Mutations in a minibinder against an antibiotic biosynthesis monooxygenase

The target was an antibiotic biosynthesis monooxygenase from Actinomycetes, or possibly one domain of it.

Target sequence: MKIEKLCAVEQAALTVRPGTQPDFEVAVEKGIDILARADGFRWAHLLHGHEAPDTYVLLVGWDSVEHHTVGFAGSELFVEWRAQIAPFLAGAPTVAHYTPT

Starting binder: QPKTPLEAYIATFLKARSGKATEAELRTMLDLLRALREEQGMTFLDEEEYREEFAEFLAVRDDPGGFPYF

Predicted structure:
């Protein structure tokens, strides 16, 4: 049944080191190729903060919250993803999950 | 078979994340990360970042469920 697995949206709020935004955006493009290999991955969109130009929101569609928080987070793909993205971050990401109503 | 540097980094990272890595293994993990970044033309994992990563993984040994993800 697809309906109950369509619904998890990860929201990751990211702040990057000043002046690294173009390189970070390229790294996220490469990182999305890593995410795409994860079980339960559906889509990803990177949003650039308008009010605070060193901020971003990464939105990722997952089959379930657990596909992200257990499956991906416990995988070798997470290690590759973190290595690709973490060099750009100015602090700890803030992560939340949402389901469509 | 001998592991590539990336494979060795991944294996040591997963051990560290589980809270089971010794301090020496954490240093090995971070040294591998530094070498991989240098190979890719990335010019940093400076001493402050190294210490921050080391401290984060030491904290996992006391609270394995608390490791940050995204």
């Amino acid at each position: 049944m697809k309906i109950e697995k369509l619904c998890a949206v990860e929201q990751a709020a990211l702040t990057v080191r000043p002046g690294t935004q173009p390189d970070f955006e390229v790294a996220v493009e490469k990182g999305i190729d890593i995410l795409a290999r994860a079980d339960g991955f559906r889509w990803a969109h990177l949003l650039h903060g308008h009010e605070a130009p060193d901020t971003y929101v990464l939105l990722v569609g997952w089959d379930s919250v657990e596909h992200h928080t257990v499956g991906f987070a416990g995988s070798e793909l997470f290690v590759e993803w973190r290595a690709q993205i973490a060099p750009f971050l100015a602090g700890a990401p803030t992560v939340a999950h949402y389901t469509p109503t | 078979q001998p592991k590539t540097p990336l494979e060795a980094y991944i294996a040591t990272f997963l051990k560290a994340r589980s809270g089971k890595a010794t301090e020496a293994e954490l240093r090995t993990m971070l040294d591998l990360l530094r070498a991989l970044r240098e190979e890719q033309g990335m010019t940093f994992l400076d001493e402050e970042e190294y210490r921050e990563e080391f401290a984060e993984f030491l904290a996992v040994r006391d609270d394995p469920g608390g490791f940050p993800y995204f």

All structures and outcomes described here were predicted by a model, and none was measured in an experiment.

Step 1 changed the binder's phenylalanine 70 to lysine and was predicted to weaken binding. At the tip of the C-terminal loop, Phe70 had rested against target Trp81, Ile85, Leu89 and Pro93. The variant could not be placed reliably, plausibly because a charged amine is costly to bury among such hydrophobic residues.

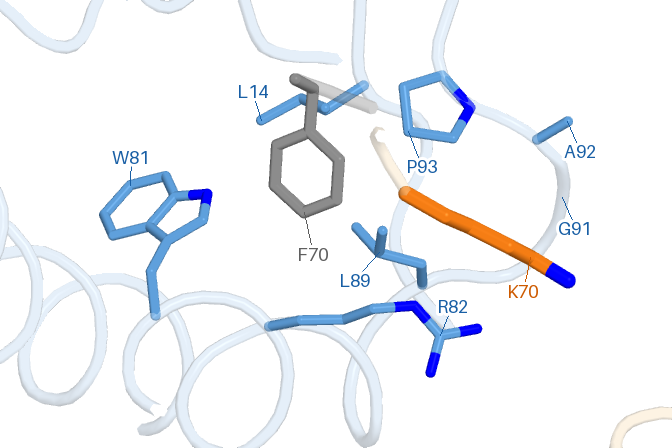
Phenylalanine 70 (gray) to lysine (orange), overlaid on the earlier pose, with target residues including Trp81, Leu89 and Pro93 in blue. Dashes in these pictures mark polar contacts in a single prediction; the text follows the consensus of the predictions, so the two can differ.

Step 2, phenylalanine 70 to valine, was also predicted to weaken binding, and left the pose uncertain. Valine is nonpolar but short, which suggested that this patch needed bulk as well as hydrophobicity.

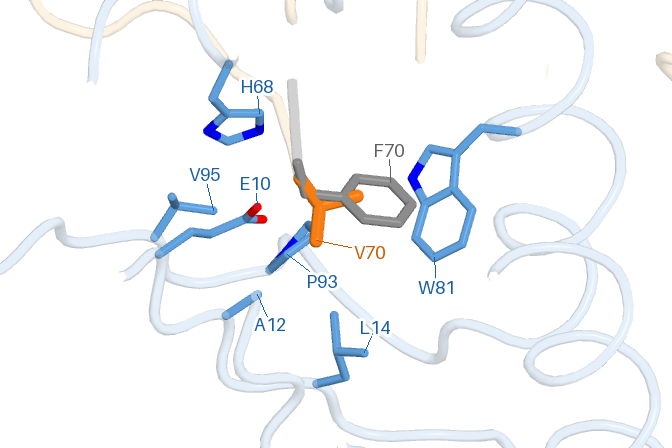
Phenylalanine 70 to valine, with target Leu14, Trp81 and Pro93.

In step 3, mutating phenylalanine 67 to valine left predicted binding about the same. The ring in this binder loop had leaned on target Phe78, whereas valine only grazed target Arg82. New contacts may have compensated: binder Leu33 met target Ala83, and binder Asp46 formed a salt bridge with target Arg17. The mutation was not kept.

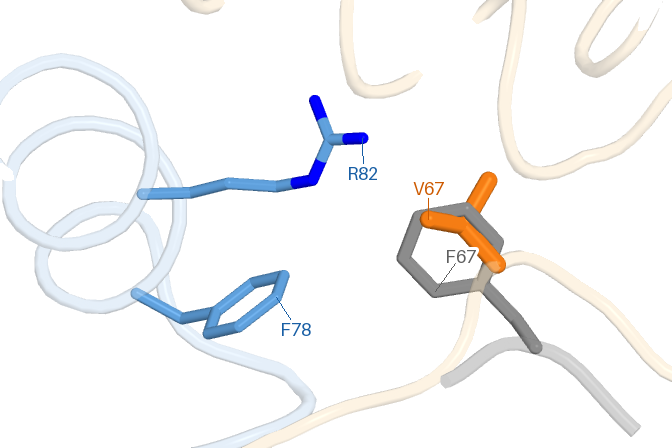
Phenylalanine 67 to valine, with target Phe78 and Arg82.

Glutamate 53 to leucine, in step 4, was predicted to weaken binding. Glu53, in the binder's third helix, had formed a salt bridge with target Arg82. The variant had no dependable pose, and the loss of negative charge was a likely cause.

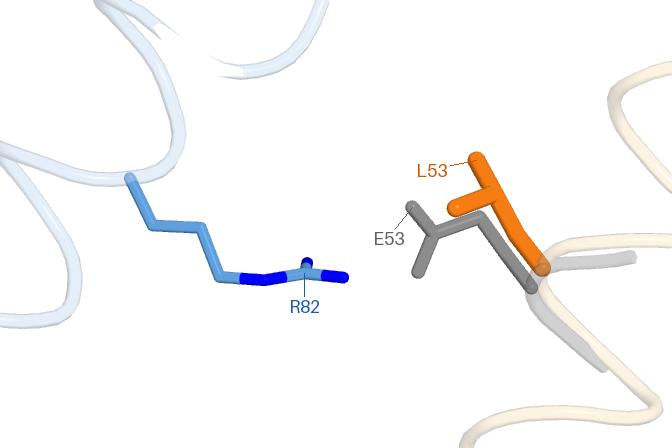
Glutamate 53 to leucine, overlaid on the earlier pose, with target Arg82.

Step 5 took the binder's arginine 17 to methionine, and predicted binding weakened. From the first helix, this arginine had hydrogen-bonded to the backbone of target Ala73 and touched target Gly74. Methionine's side chain cannot donate such a bond, which may be why the binder's placement became uncertain.

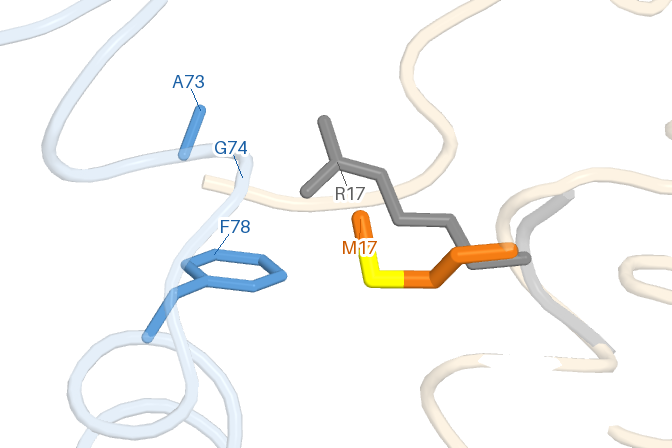
Binder arginine 17 to methionine, overlaid on the earlier pose, with target Ala73, Gly74 and Phe78.

Step 6 combined tyrosine 9 to glutamate with methionine 42 to arginine, a pair predicted to weaken binding. Binder Tyr9, in the first helix, had contacted target Val79, and binder Met42, in a loop, had lain against target Pro87. Both mutations put charge where the partner had been nonpolar, but no clear pose emerged and their effects could not be separated.

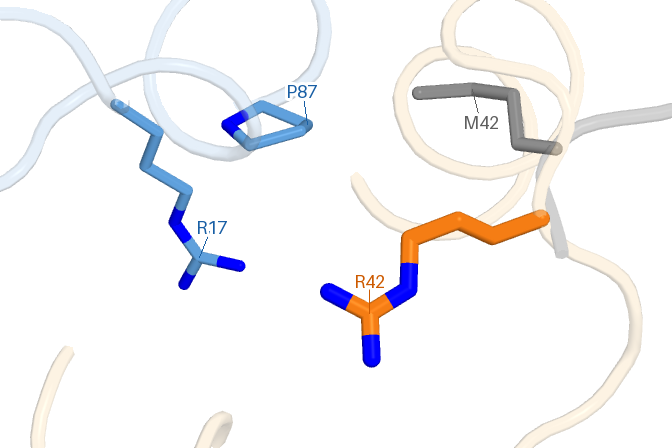
Methionine 42 to arginine, overlaid on the earlier pose, with target Arg17 and Pro87.

In step 7, isoleucine 10 to leucine and glutamate 53 to arginine together weakened predicted binding, leaving the pose unresolved. Binder Ile10, in the first helix, had fitted against target Glu76, Val79 and Glu80. Leucine's different branching could have disturbed that fit, or the new arginine could have repelled target Arg82.

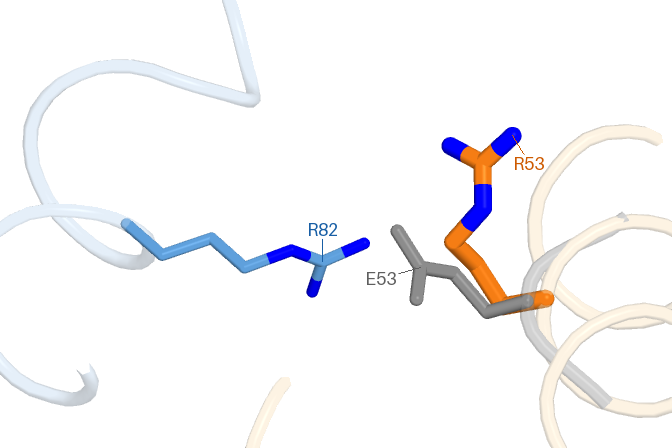
Glutamate 53 to arginine, overlaid on the earlier pose, with target Arg82.

Step 8 paired phenylalanine 13 to tyrosine with glutamate 53 to arginine and was predicted to weaken binding too. Binder Phe13, in the first helix, had nestled against target Phe78, Val79 and Arg82. With no trustworthy pose, any cost of the added hydroxyl was indistinguishable from that of the charge reversal.

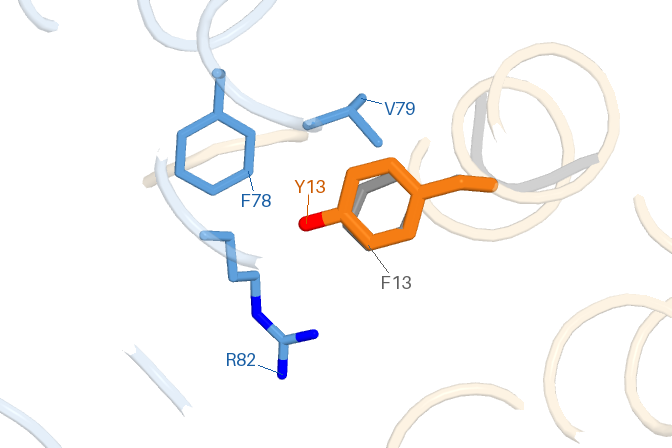
Phenylalanine 13 to tyrosine, overlaid on the earlier pose, with target Phe78, Val79 and Arg82.

For step 9, phenylalanine 13 to isoleucine with phenylalanine 67 to tyrosine, the prediction was weaker binding. Both binder rings had touched target Phe78. Removing one and making the other more polar may have disrupted that aromatic cluster, although the variant's own contacts could not be established.

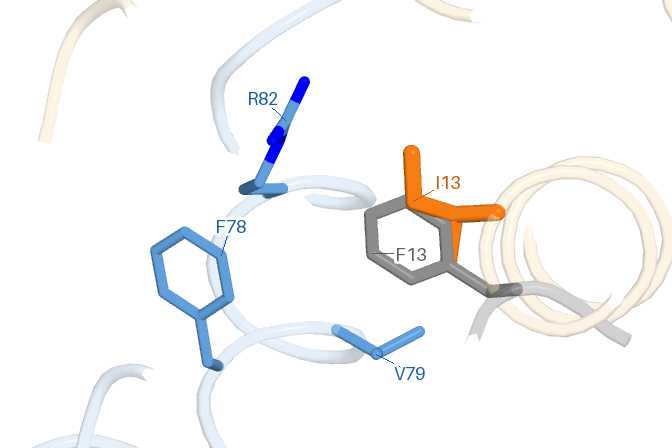
Phenylalanine 13 to isoleucine, with target Phe78, Val79 and Arg82.

Step 10 changed arginine 51 to aspartate and glutamate 53 to leucine, and was predicted to weaken binding. Binder Arg51, in the third helix, had made no lasting target contact. The pose was again uncertain, so a nearby acid apparently could not replace the one that had paired with target Arg82.

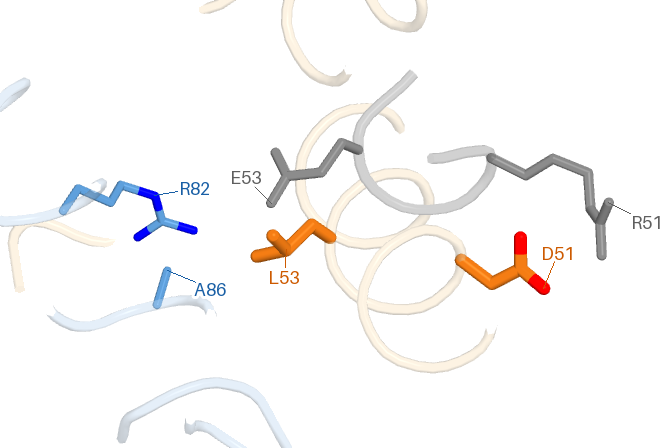
Arginine 51 to aspartate and glutamate 53 to leucine, with target Arg82 and Ala86.

Step 11, phenylalanine 13 to methionine with arginine 37 to glutamate, weakened predicted binding and gave no reliable placement. A flexible chain replaced the ring beside target Phe78, while a shorter, oppositely charged residue replaced the second-helix arginine that had reached target Pro87. Either could have loosened the packing.

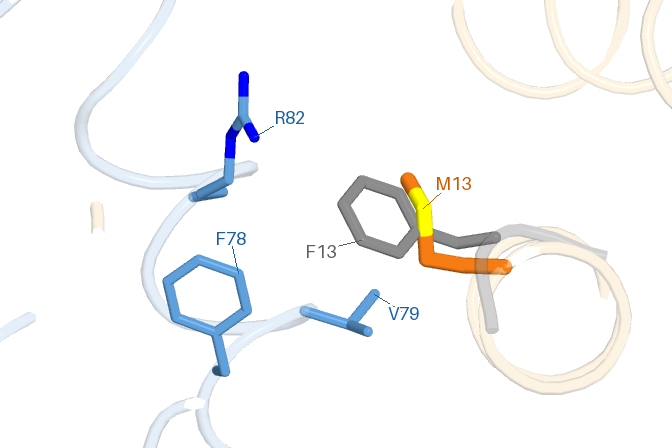
Phenylalanine 13 to methionine, with target Phe78, Val79 and Arg82.

In step 12, the binder's arginine 17 to serine and methionine 42 to phenylalanine were jointly predicted to weaken binding. Serine was probably too short to reach the backbone of target Ala73, and a rigid ring may have fitted target Pro87 poorly. The pose was too doubtful to support either explanation.

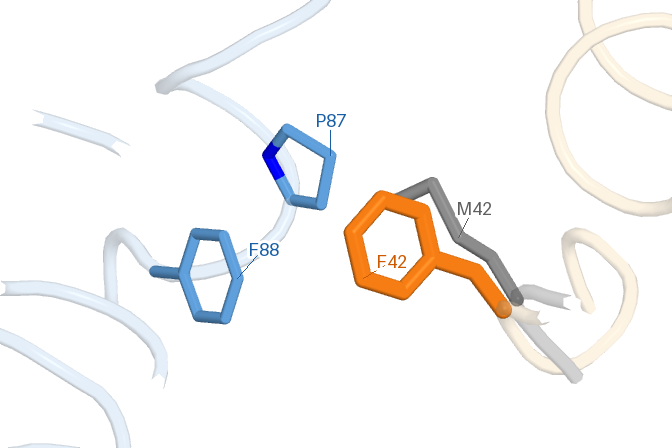
Methionine 42 to phenylalanine, overlaid on the earlier pose, with target Pro87 and Phe88.

Step 13 changed the binder's arginine 17 to leucine and was predicted to weaken binding, with no settled pose. Like methionine and serine, leucine lacks arginine's combination of reach, charge and hydrogen-bond donors, which seemed to suit the target backbone around Ala73. The starting binder remained the best design so far.

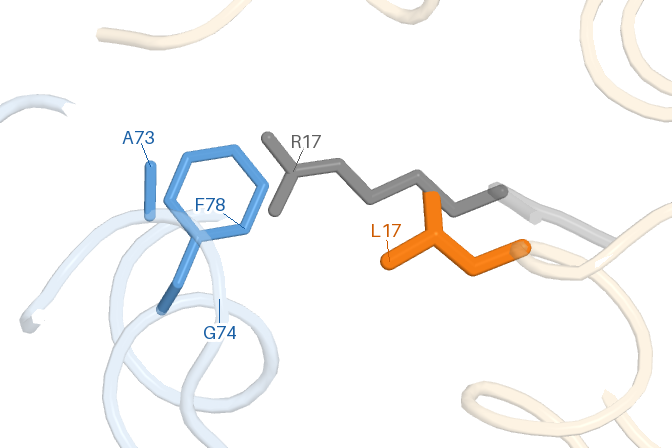
Binder arginine 17 to leucine, with target Ala73, Gly74 and Phe78.

Step 14 changed leucine 6 to asparagine and was predicted to strengthen binding greatly. Leu6, early in the binder's first helix, had had no consistent partner, but asparagine sat against target Ala83 and hydrogen-bonded to target Gln84. Binder Tyr9 moved from target Val79 to Arg82, Ala83 and Ala86, while binder Ile10 lost target Glu76 and binder Leu14 lost target Val79. The amide, able to pair with glutamine as leucine cannot, may have anchored the helix in a better position. This became the best design so far.

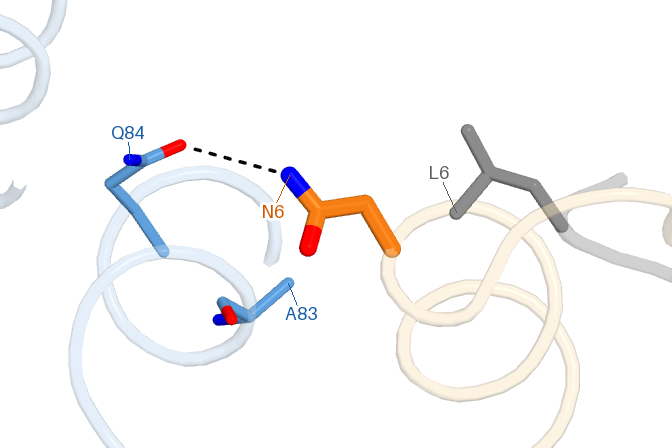
Leucine 6 to asparagine, the old binder overlaid on the new pose, with target Ala83 and Gln84.

Built on that design, step 15 changed glutamate 53 to isoleucine and was predicted to weaken binding sharply. Binder Glu53 had no longer held a steady target contact, so direct contacts did not explain why the pose became unreliable. Longer-range attraction to the target's arginines, or the binder's own fold, may have suffered.

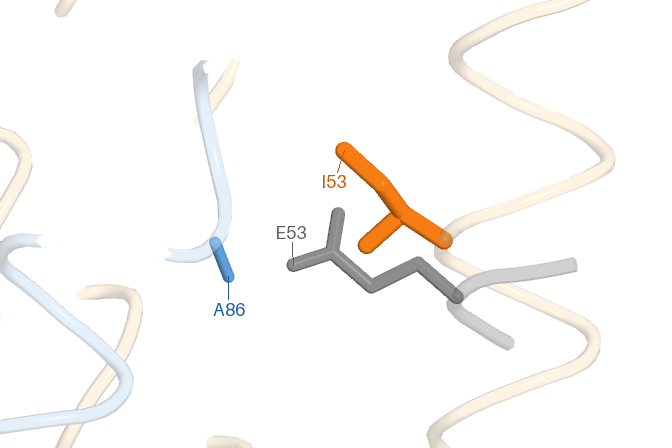
Glutamate 53 to isoleucine, with target Ala86.

In step 16, arginine 51 to aspartate and glutamate 53 to aspartate together strengthened predicted binding. Neither binder position touched the target consistently before or after, so contacts offered no explanation. Unlike step 10, this pair kept an acid at position 53, and the more negative helix may have complemented the target's arginines. Both mutations were carried forward, though neither could be credited alone.

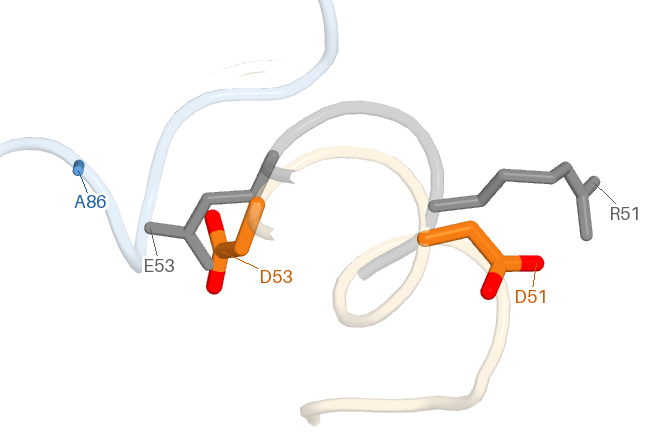
Arginine 51 to aspartate and glutamate 53 to aspartate, with target Ala86.

Glutamate 49 to alanine, in step 17, was predicted to strengthen binding. Glu49, in the binder's third helix, had lain against target Arg17 in a salt bridge, whereas alanine only brushed it. Binder Leu45 now met that target arginine, binder Leu14 regained target Val79, and the binder's own Arg17 hydrogen-bonded to the backbone of target Ser75. The smaller side chain perhaps allowed a closer fit that outweighed the salt bridge. The mutation joined the best design so far.

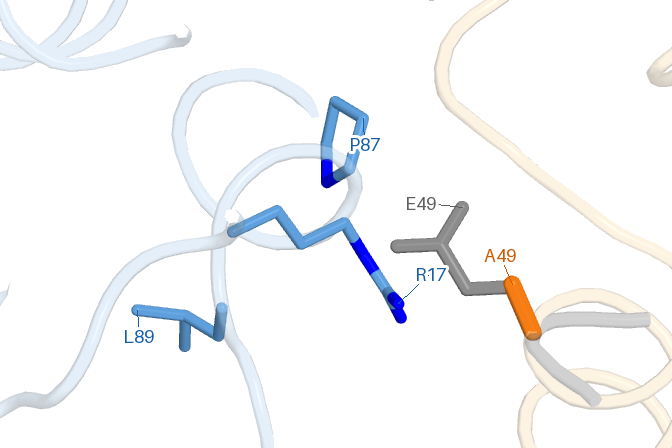
Glutamate 49 to alanine, with target Arg17, Pro87 and Leu89.

Step 18 combined leucine 45 to tryptophan with phenylalanine 70 to tryptophan and was predicted to weaken binding. In the binder's middle loop, Trp45 kept target Pro87 but lost target Arg17. Binder Phe70 had by then reached Ala12, Leu14, Leu58 and Val95 in the target's strands, as well as its Trp81. Trp70 lost these and lay against target Arg82 and Ile85, retaining target Leu89, Pro93 and a backbone hydrogen bond to Arg82. Binder Arg17 also lost its bond to target Ser75. The larger rings may have been too bulky, but neither was tested alone.

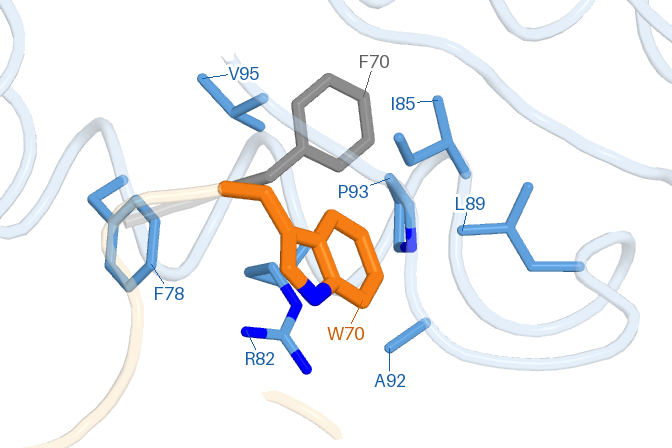
Phenylalanine 70 to tryptophan, with target Arg82, Ile85, Leu89 and Pro93.

The best design overall came from step 17 and carried leucine 6 to asparagine, glutamate 49 to alanine, arginine 51 to aspartate and glutamate 53 to aspartate. It was predicted to bind far more strongly than the starting binder, with a confidently modelled interface.

Final binder: QPKTPNEAYIATFLKARSGKATEAELRTMLDLLRALREEQGMTFLDEEAYDEDFAEFLAVRDDPGGFPYF

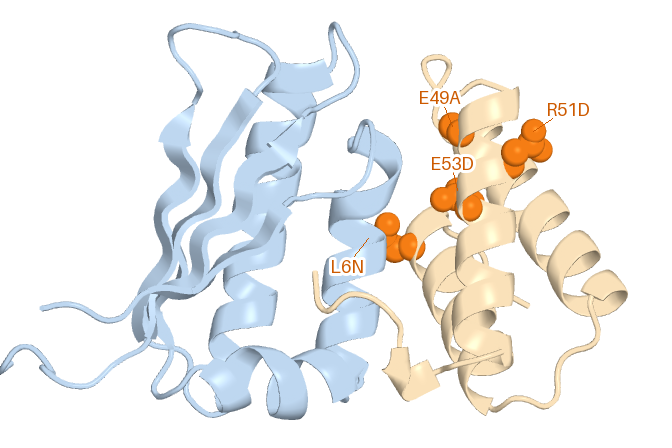
The final complex, with the target pale blue, the binder pale orange and the mutated side chains as orange spheres.

The predictions favored phenylalanine at binder position 70, filling the hydrophobic pocket between the target's strands and Trp81. Lysine and valine fared worse, as did tryptophan in a paired mutation. Nearby, binder Tyr69 engaged target His68, Thr69, Val95 and His97, while binder Phe67 tolerated valine. Along the first helix, the favored binder offered Asn6 to target Gln84, Arg17 to the target backbone, and a largely nonpolar face of Tyr9, Ile10, Phe13 and Leu14 to the target helix spanning Phe78 to Ala86. Binder Arg37, Met42, Phe44 and Leu45 surrounded target Pro87. Substitutions in these two packing groups came only in pairs, so individual requirements remained uncertain.

In the binder's third helix, the predictions favored Glu56 paired with target Arg82, aspartates at 51 and 53 together, and a small alanine at 49, even at the cost of a salt bridge. They disfavored replacing binder Arg17 or removing the acid at 53, even when that acid made no steady contact with the target.